Substitutions in a minibinder against an Alcanivorax hydroxylase domain protein

The target is an aspartyl/asparaginyl/proline hydroxylase domain-containing protein from an unclassified Alcanivorax.

Target sequence: MFIPTSQFTFLQTIRRQHKKIACEFRRAYKESQYIQEIVNAGMGIDTHLKNWVFENGLREDQAGYNVRQGDHTALVIYKKGETITEIEAMNLLPLTTSLLDKVPGVFFAAISVLGPNATLKEHTHTRQHYVYHLLLEDLINGCCEMQCNGHKKELRNAGDEIMFDYSYRHSVKNHAQNRRINLMIDFLPCK

Starting binder sequence: GKKMMTIYIVSVKQFDKDGDLLASLKMSYRKKAKAEAAKEEYKRDKYSPDVTRVDLEIIELEVPE

Here is the predicted structure of the unmutated complex.
């Protein structure tokens, strides 16, 4: 089930900062070899195909393989019970981390990257919590479509947002020509 | 000068019965012991009922400090 974000003031605060969040991530990605390695290694492709996708954008018929798998990574930047020094990415993203401190009930956060034309197949979970997605970069020649409980929502422009209940069956397809890069926040809704 | 350090990345890939990927998570740690503990924690985690296989790996990277 998709959840309206309007009743969560702390999400509105984060959304208003989406340009600064994106700028911080772009700087960290350009300047940190380990963020590059994590983001690129998580594409689920061999080294030859990874280099091709990085340079040309992923297209199923050109790569000589079927991209049903492996074109997704979530760079974890927060996990409840771990200090900032235990998750190196948090040290490189101080603005984003400071905004996460304002999210009541946060227990997990990541920069979630979904490659061009990549799909995460429909699945469900036994845990119930809210998942907030904030698009950090404009998508080119397409949108990223999320389905949840038979309903559809799209991300297209930086600052677009979606929130859904994790316990409902959901899937995602990136129809764009570039990587979909989201700030993803998992939190338990307050009473 | 440029100092190098080792980053330990715990990779968690979750697959369904058809071999299709459902989720891929990467967590980085400065200490190998912490990465090993996280890997053990994910061995015992309860995943979605759609998950039939979980691939757990620790990747070591040398990176600038």
């Amino acid at each position: 089930m998709f959840i309206p974000t309007s009743q969560f003031t702390f999400l509105q605060t984060i959304r208003r900062q989406h340009k600064k969040i994106a700028c911080e991530f772009r700087r960290a990605y350009k300047e940190s070899q380990y963020i590059q390695e994590i983001v690129n290694a998580g594409m689920g492709i061999d080294t030859h195909l990874k280099n091709w996708v990085f340079e040309n954008g992923l297209r199923e018929d050109q790569a000589g393989y079927n991209v049903r798998q492996g074109d997704h990574t979530a760079l974890v930047i927060y996990k409840k019970g771990e200090t900032i020094t235990e998750i190196e990415a948090m040290n490189l993203l101080p603005l984003t981390t400071s905004l996460l401190d304002k999210v009541p009930g946060v227990f997990f956060a990541a920069i979630s990257v979904l490659g061009p034309n990549a799909t995460l197949k429909e699945h469900t979970h036994t845990r119930q919590h809210y998942v907030y997605h904030l698009l950090l970069e404009d998508l080119i020649n397409g949108c990223c479509e999320m389905q949840c409980n038979g309903h559809k929502k799209e991300l297209r422009n930086a600052g677009d947002e979606i929130m859904f209940d994790y316990s409902y069956r959901h899937s995602v397809k990136n129809h764009a020509q570039n990587r979909r890069i989201n700030l993803m926040i998992d939190f338990l809704p307050c009473k | 000068g440029k100092k190098m350090m080792t980053i330990y990345i715990v990779s968690v890939k979750q697959f369904d019965k058809d071999g299709d990927l459902l989720a891929s998570l990467k967590m980085s740690y400065r200490k190998k012991a912490k990465a090993e503990a996280a890997k053990e924690e994910y061995k015992r985690d309860k995943y979605s009922p759609d998950v039939t296989r979980v691939d757990l790996e620790i990747i070591e990277l040398e990176v600038p400090e």

All structures and binding outcomes here come from computation, and none has been measured.

1. S48H changes a binder loop serine that hydrogen bonds to the backbone of target T124 and rests against target H125. Predicted binding deteriorates, so the starting design remains the running best. The variant cannot be placed reliably on the target, which leaves its contacts unknown. A small hydroxyl probably reaches the target backbone here in a way that a bulky imidazole cannot.

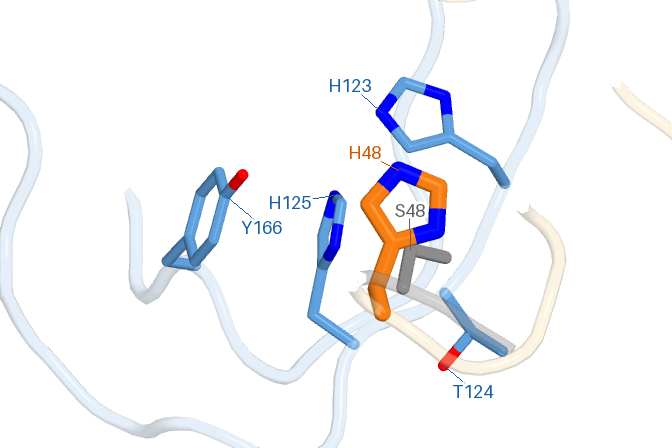
S48H beside target H123, T124, H125 and Y166, with the old side chain in gray, the new one in orange and target residues in blue. Dashes in these pictures mark polar contacts in a single prediction; some don't hold up in repeat predictions, and the text doesn't count them.

2. K26M/S28R alters the binder's second strand, where K26 touches target I38 and pairs its backbone with target A74 and V76, and S28 touches target Y34. The computed effect is unfavorable for binding, and the pair is dropped. No dependable bound arrangement emerges. Methionine removes a charge and arginine adds bulk beside the strand pairing, but either could be responsible.

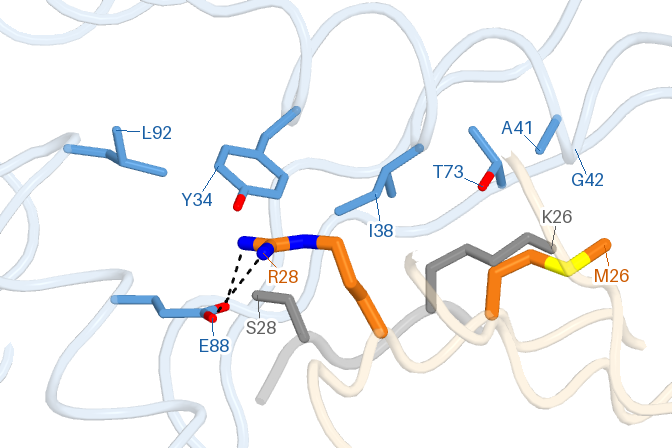
K26M/S28R with target residues including Y34, I38, T73 and E88.

3. R30E/D45E changes two binder loop residues: R30 forms a salt bridge with target E88, while D45 has no consistent partner on the target. Relative to the running best, the pair makes a poorer predicted binder and is set aside. The modelled complex is too uncertain to read. Repulsion between binder E30 and target E88 is a plausible cause, although D45E may contribute.

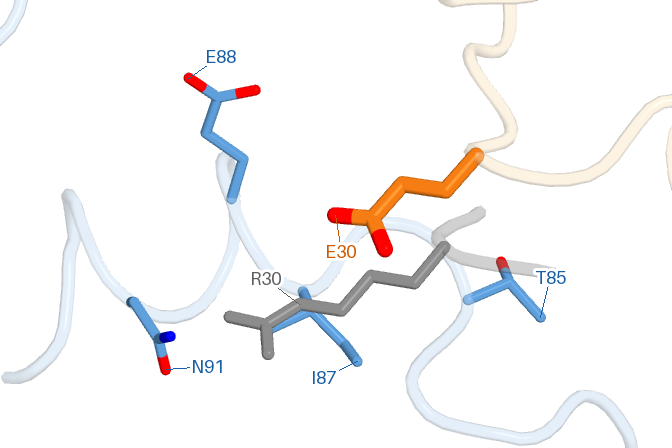
R30E with target T85, I87, E88 and N91.

4. D20N/S28D replaces binder D20, a loop residue that lies against target K121 and forms a salt bridge with it, and binder S28, next to target Y34. The predicted result is a loss relative to the running best, and neither substitution is kept. There is no trustworthy geometry to inspect. Neutralizing D20 should weaken its attraction to the lysine, and a carboxylate may sit poorly by the aromatic ring, but the two effects cannot be separated.

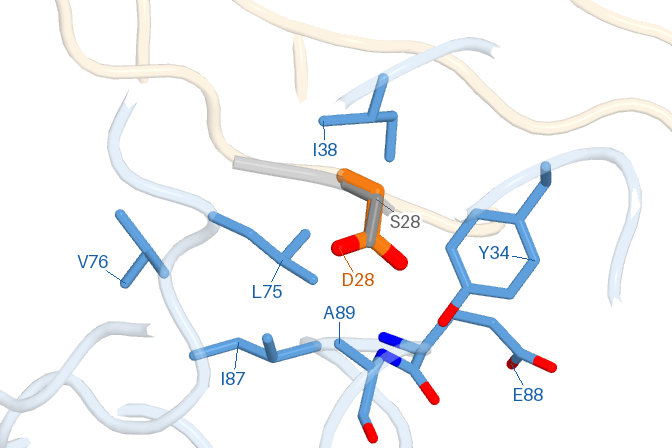
S28D, overlaid on the earlier design's pose, with target residues including Y34, I38, L75 and E88.

5. D18W/L22H changes binder D18, a loop residue salt-bridged to target K121, and binder L22, which contacts target K121 and H123 from the second strand. Modelled binding deteriorates, so the starting design stays. The variant's position on the target is unresolved. Losing the charge pair, making the leucine site more polar, or both could account for the decline.

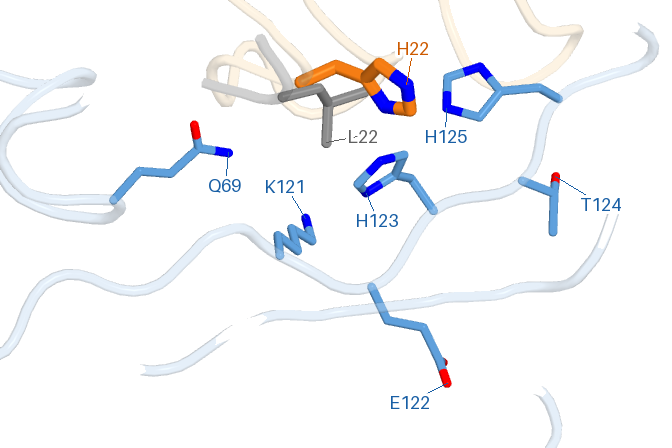
L22H with target Q69 and K121 through H125.

6. P49Q replaces a binder loop proline that leans on target T126. The predicted effect is neutral for binding, and the substitution is not carried forward. Q49 makes no lasting contact with the target, which suggests that the proline's contact with T126 contributes little.

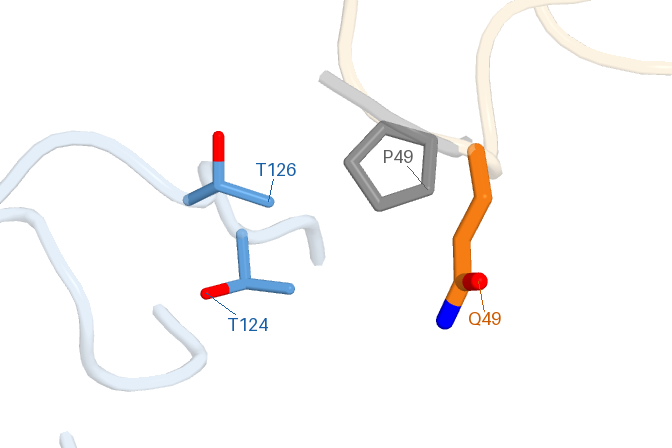
P49Q with target T124 and T126.

7. P64Y sits near the binder's C-terminus, where the third-strand proline contacts target Q33. Relative to the running best, it makes an equivalent binder in the prediction, so proline stays. Y64 only grazes Q33. This position seems peripheral, with little surface for a larger ring to cover.

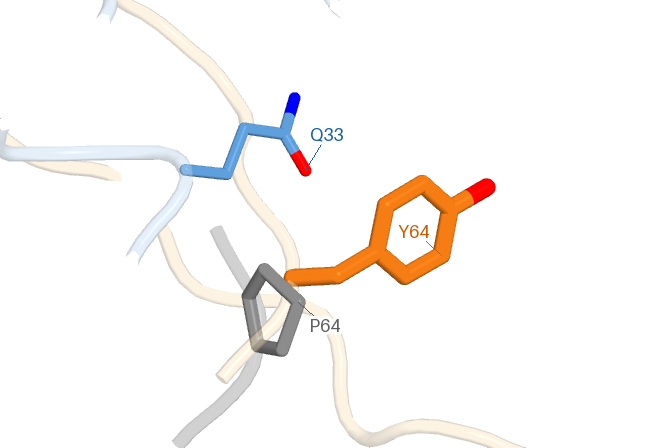
P64Y with target Q33.

8. S28P replaces the binder's second-strand serine, whose only contact is target Y34. The predicted result is a large gain in binding, and this variant becomes the running best. P28 nestles among target Y34, I38, L75 and I87 and makes a backbone hydrogen bond with target E88. Elsewhere, binder M27 gains contact with target K79, binder V63 shifts from target Y34 to Q33, and binder S24 loses its hydrogen bond to the backbone of target H72. The likely explanation is that the compact, nonpolar ring fills a hydrophobic hollow that serine leaves mostly empty. Proline often disrupts strands because it lacks an amide hydrogen, but its carbonyl can still accept a hydrogen bond, and its rigidity may help aim that carbonyl at E88.

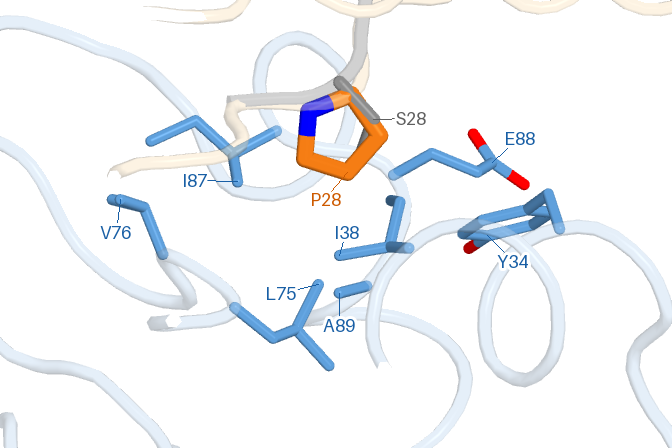
S28P with target residues including Y34, I38, L75, I87 and E88.

9. A38T changes an alanine in the binder's helix that has no regular contact with the target. Predicted binding improves, and A38T joins S28P in the running best. T38 makes only marginal contact with target E82, so the contacts do not really explain the gain.

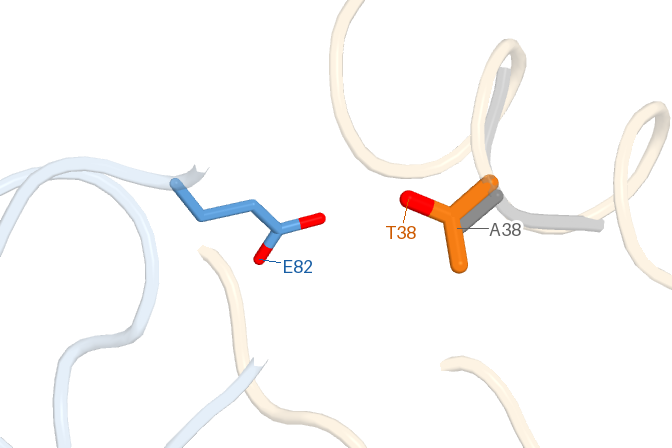
A38T with target E82.

10. M27F replaces a methionine on the binder's second strand that lies against target V76 and K79. The computed effect is neutral for binding, and the running best is unchanged. F27 keeps both contacts and also reaches target F108. The patch appears to accept either a flexible or an aromatic hydrophobic side chain, and touching another residue does not by itself bring a benefit.

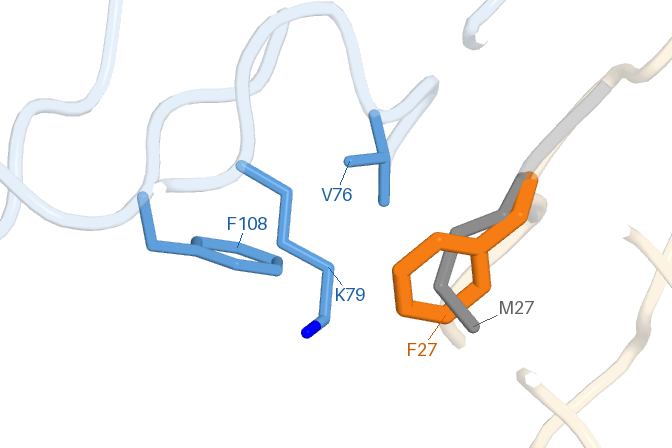
M27F with target V76, K79 and F108.

11. P28R replaces the binder proline that, in the running best, contacts target Y34, I38 and L75 and shares a backbone hydrogen bond with target E88. It makes a far poorer predicted binder, so proline is retained. R28 touches target Y34 and E88 and forms a salt bridge with the latter, but gives up I38, L75 and the backbone bond. Binder Y29, S48 and L61 also lose contact with target I87, H125 and Y34, respectively. A long, charged side chain probably cannot settle into the hollow, and the new salt bridge does not make up for the disturbed fit.

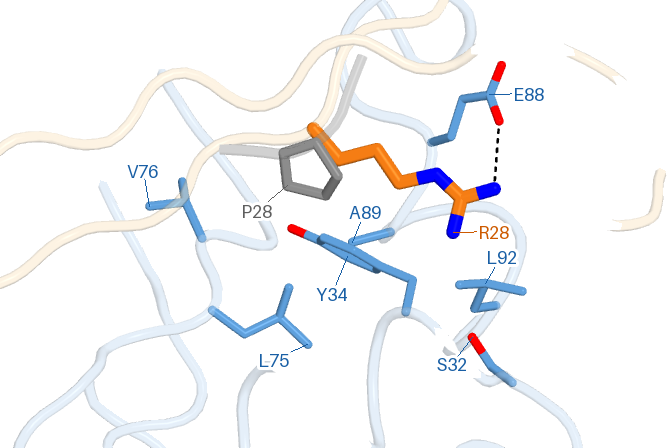
P28R with target residues including Y34, L75, V76 and E88.

12. Y29F removes the hydroxyl from a binder second-strand tyrosine that hydrogen bonds to target E82 and rests on target E86 and I87. The result is predicted parity with the running best, which keeps its tyrosine. F29 lacks the hydrogen bond and just brushes target T83, E86 and I87. The bond is apparently worth little, perhaps because water can satisfy both partners about as well.

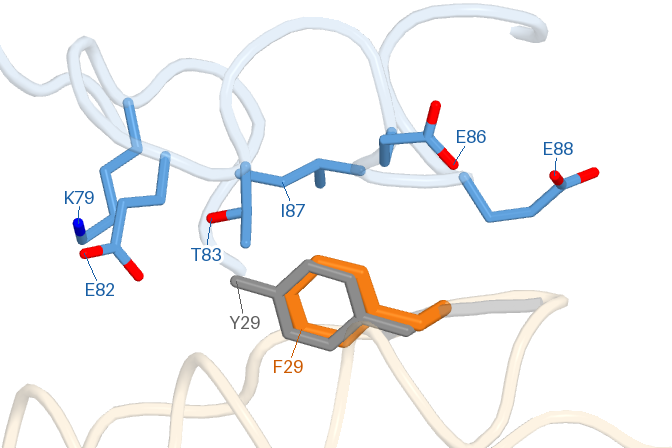
Y29F with target residues including E82, T83, E86 and I87.

13. R30M replaces the binder loop arginine that lies along target E88 and forms a salt bridge with it. Predicted binding deteriorates, and arginine stays. M30 finds no stable contact. The backbone bond between binder P28 and target E88 also disappears, as does the contact between binder K34 and target E86. The positive charge likely holds this stretch against the acidic target segment, which would also fit the decline with R30E/D45E.

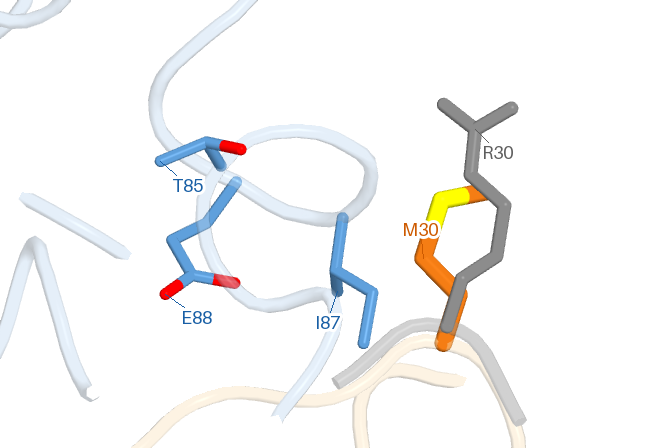
R30M with target T85, I87 and E88.

14. M27F/V63S changes binder M27, against target V76 and K79, together with binder V63, a third-strand residue touching target Q33. The computed effect is favorable for binding, and both substitutions enter the running best. F27 again adds target F108, while S63 only skims target Y34. Farther away, binder Y47 gains a backbone hydrogen bond with target T126, and binder P49 meets target T124. Since M27F alone is neutral on the same background, the gain seems to need V63S, either by itself or in combination with F27. The serine's own slight contact does not explain why.

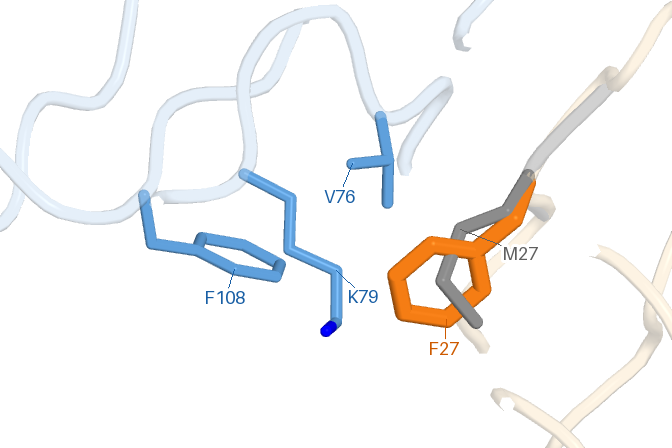
M27F with target V76, K79 and F108.

15. E57K/I59V reverses a charge and shortens a side chain on the binder's third strand, where neither residue consistently touches the target. Relative to the running best, the pair makes an equivalent predicted binder and is not adopted. K57 and V59 likewise form no persistent contacts, which probably explains the tolerance.

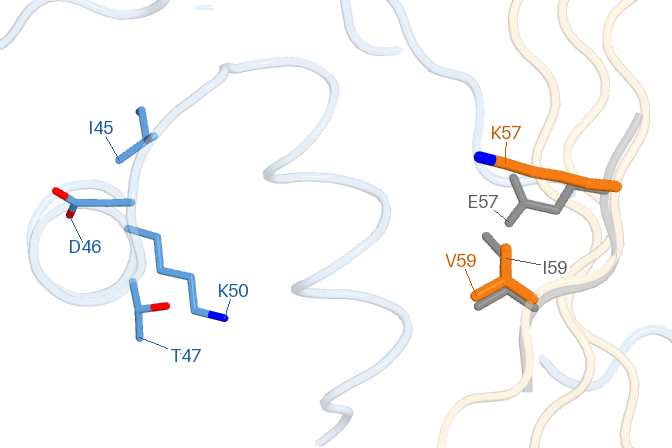
E57K/I59V with target I45, D46, T47 and K50.

The best design overall is variant 14, which carries M27F/S28P/A38T/V63S. It is predicted to bind far better than the starting design, and its interface is modelled with confidence.

Final binder sequence: GKKMMTIYIVSVKQFDKDGDLLASLKFPYRKKAKAEATKEEYKRDKYSPDVTRVDLEIIELESPE

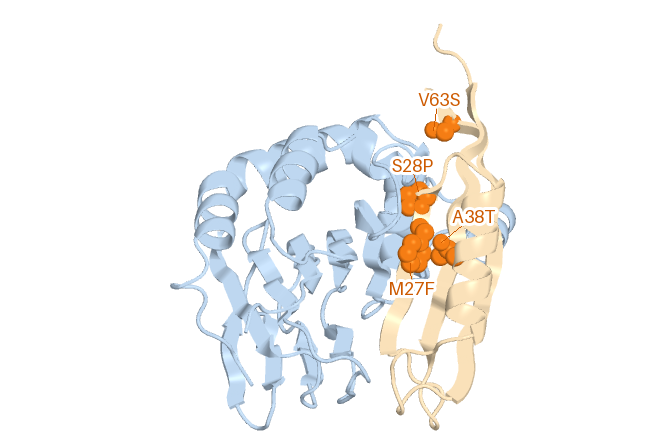
The whole final complex, with the target in pale blue, the binder in pale orange and the side chains that differ from the start as orange spheres.

For this target, the predictions favor a binder strand that pairs with the target backbone, here through binder S24 and K26 against target A74 and V76. The clearest side-chain preference is for proline at binder position 28, against target Y34, L75 and I87. Binder position 27 suits a hydrophobic residue facing target V76 and K79, and position 29 accepts either tyrosine or phenylalanine. Binder I7, I9, L25 and L61 add nonpolar contacts around target Y34, I38 and F108, though no variant tests them. Binder T38 and S63 belong to the favored design without a clear structural reason.

Around that center, the predictions favor complementary charges and a close polar fit: arginine at binder position 30 for target E88, and a small hydrogen bond donor at binder position 48 for the backbone of target T124. Binder D16, D18 and D20 surround target K121 and appear worth keeping, although the only evidence comes from double substitutions involving the last two. Salt bridges from binder K31, E41 and D50 to target E86, K79 and R169, respectively, are present but untested. The changes to avoid, on these predictions, are a charged side chain at binder position 28, loss of the positive charge at 30, and a bulky ring at 48.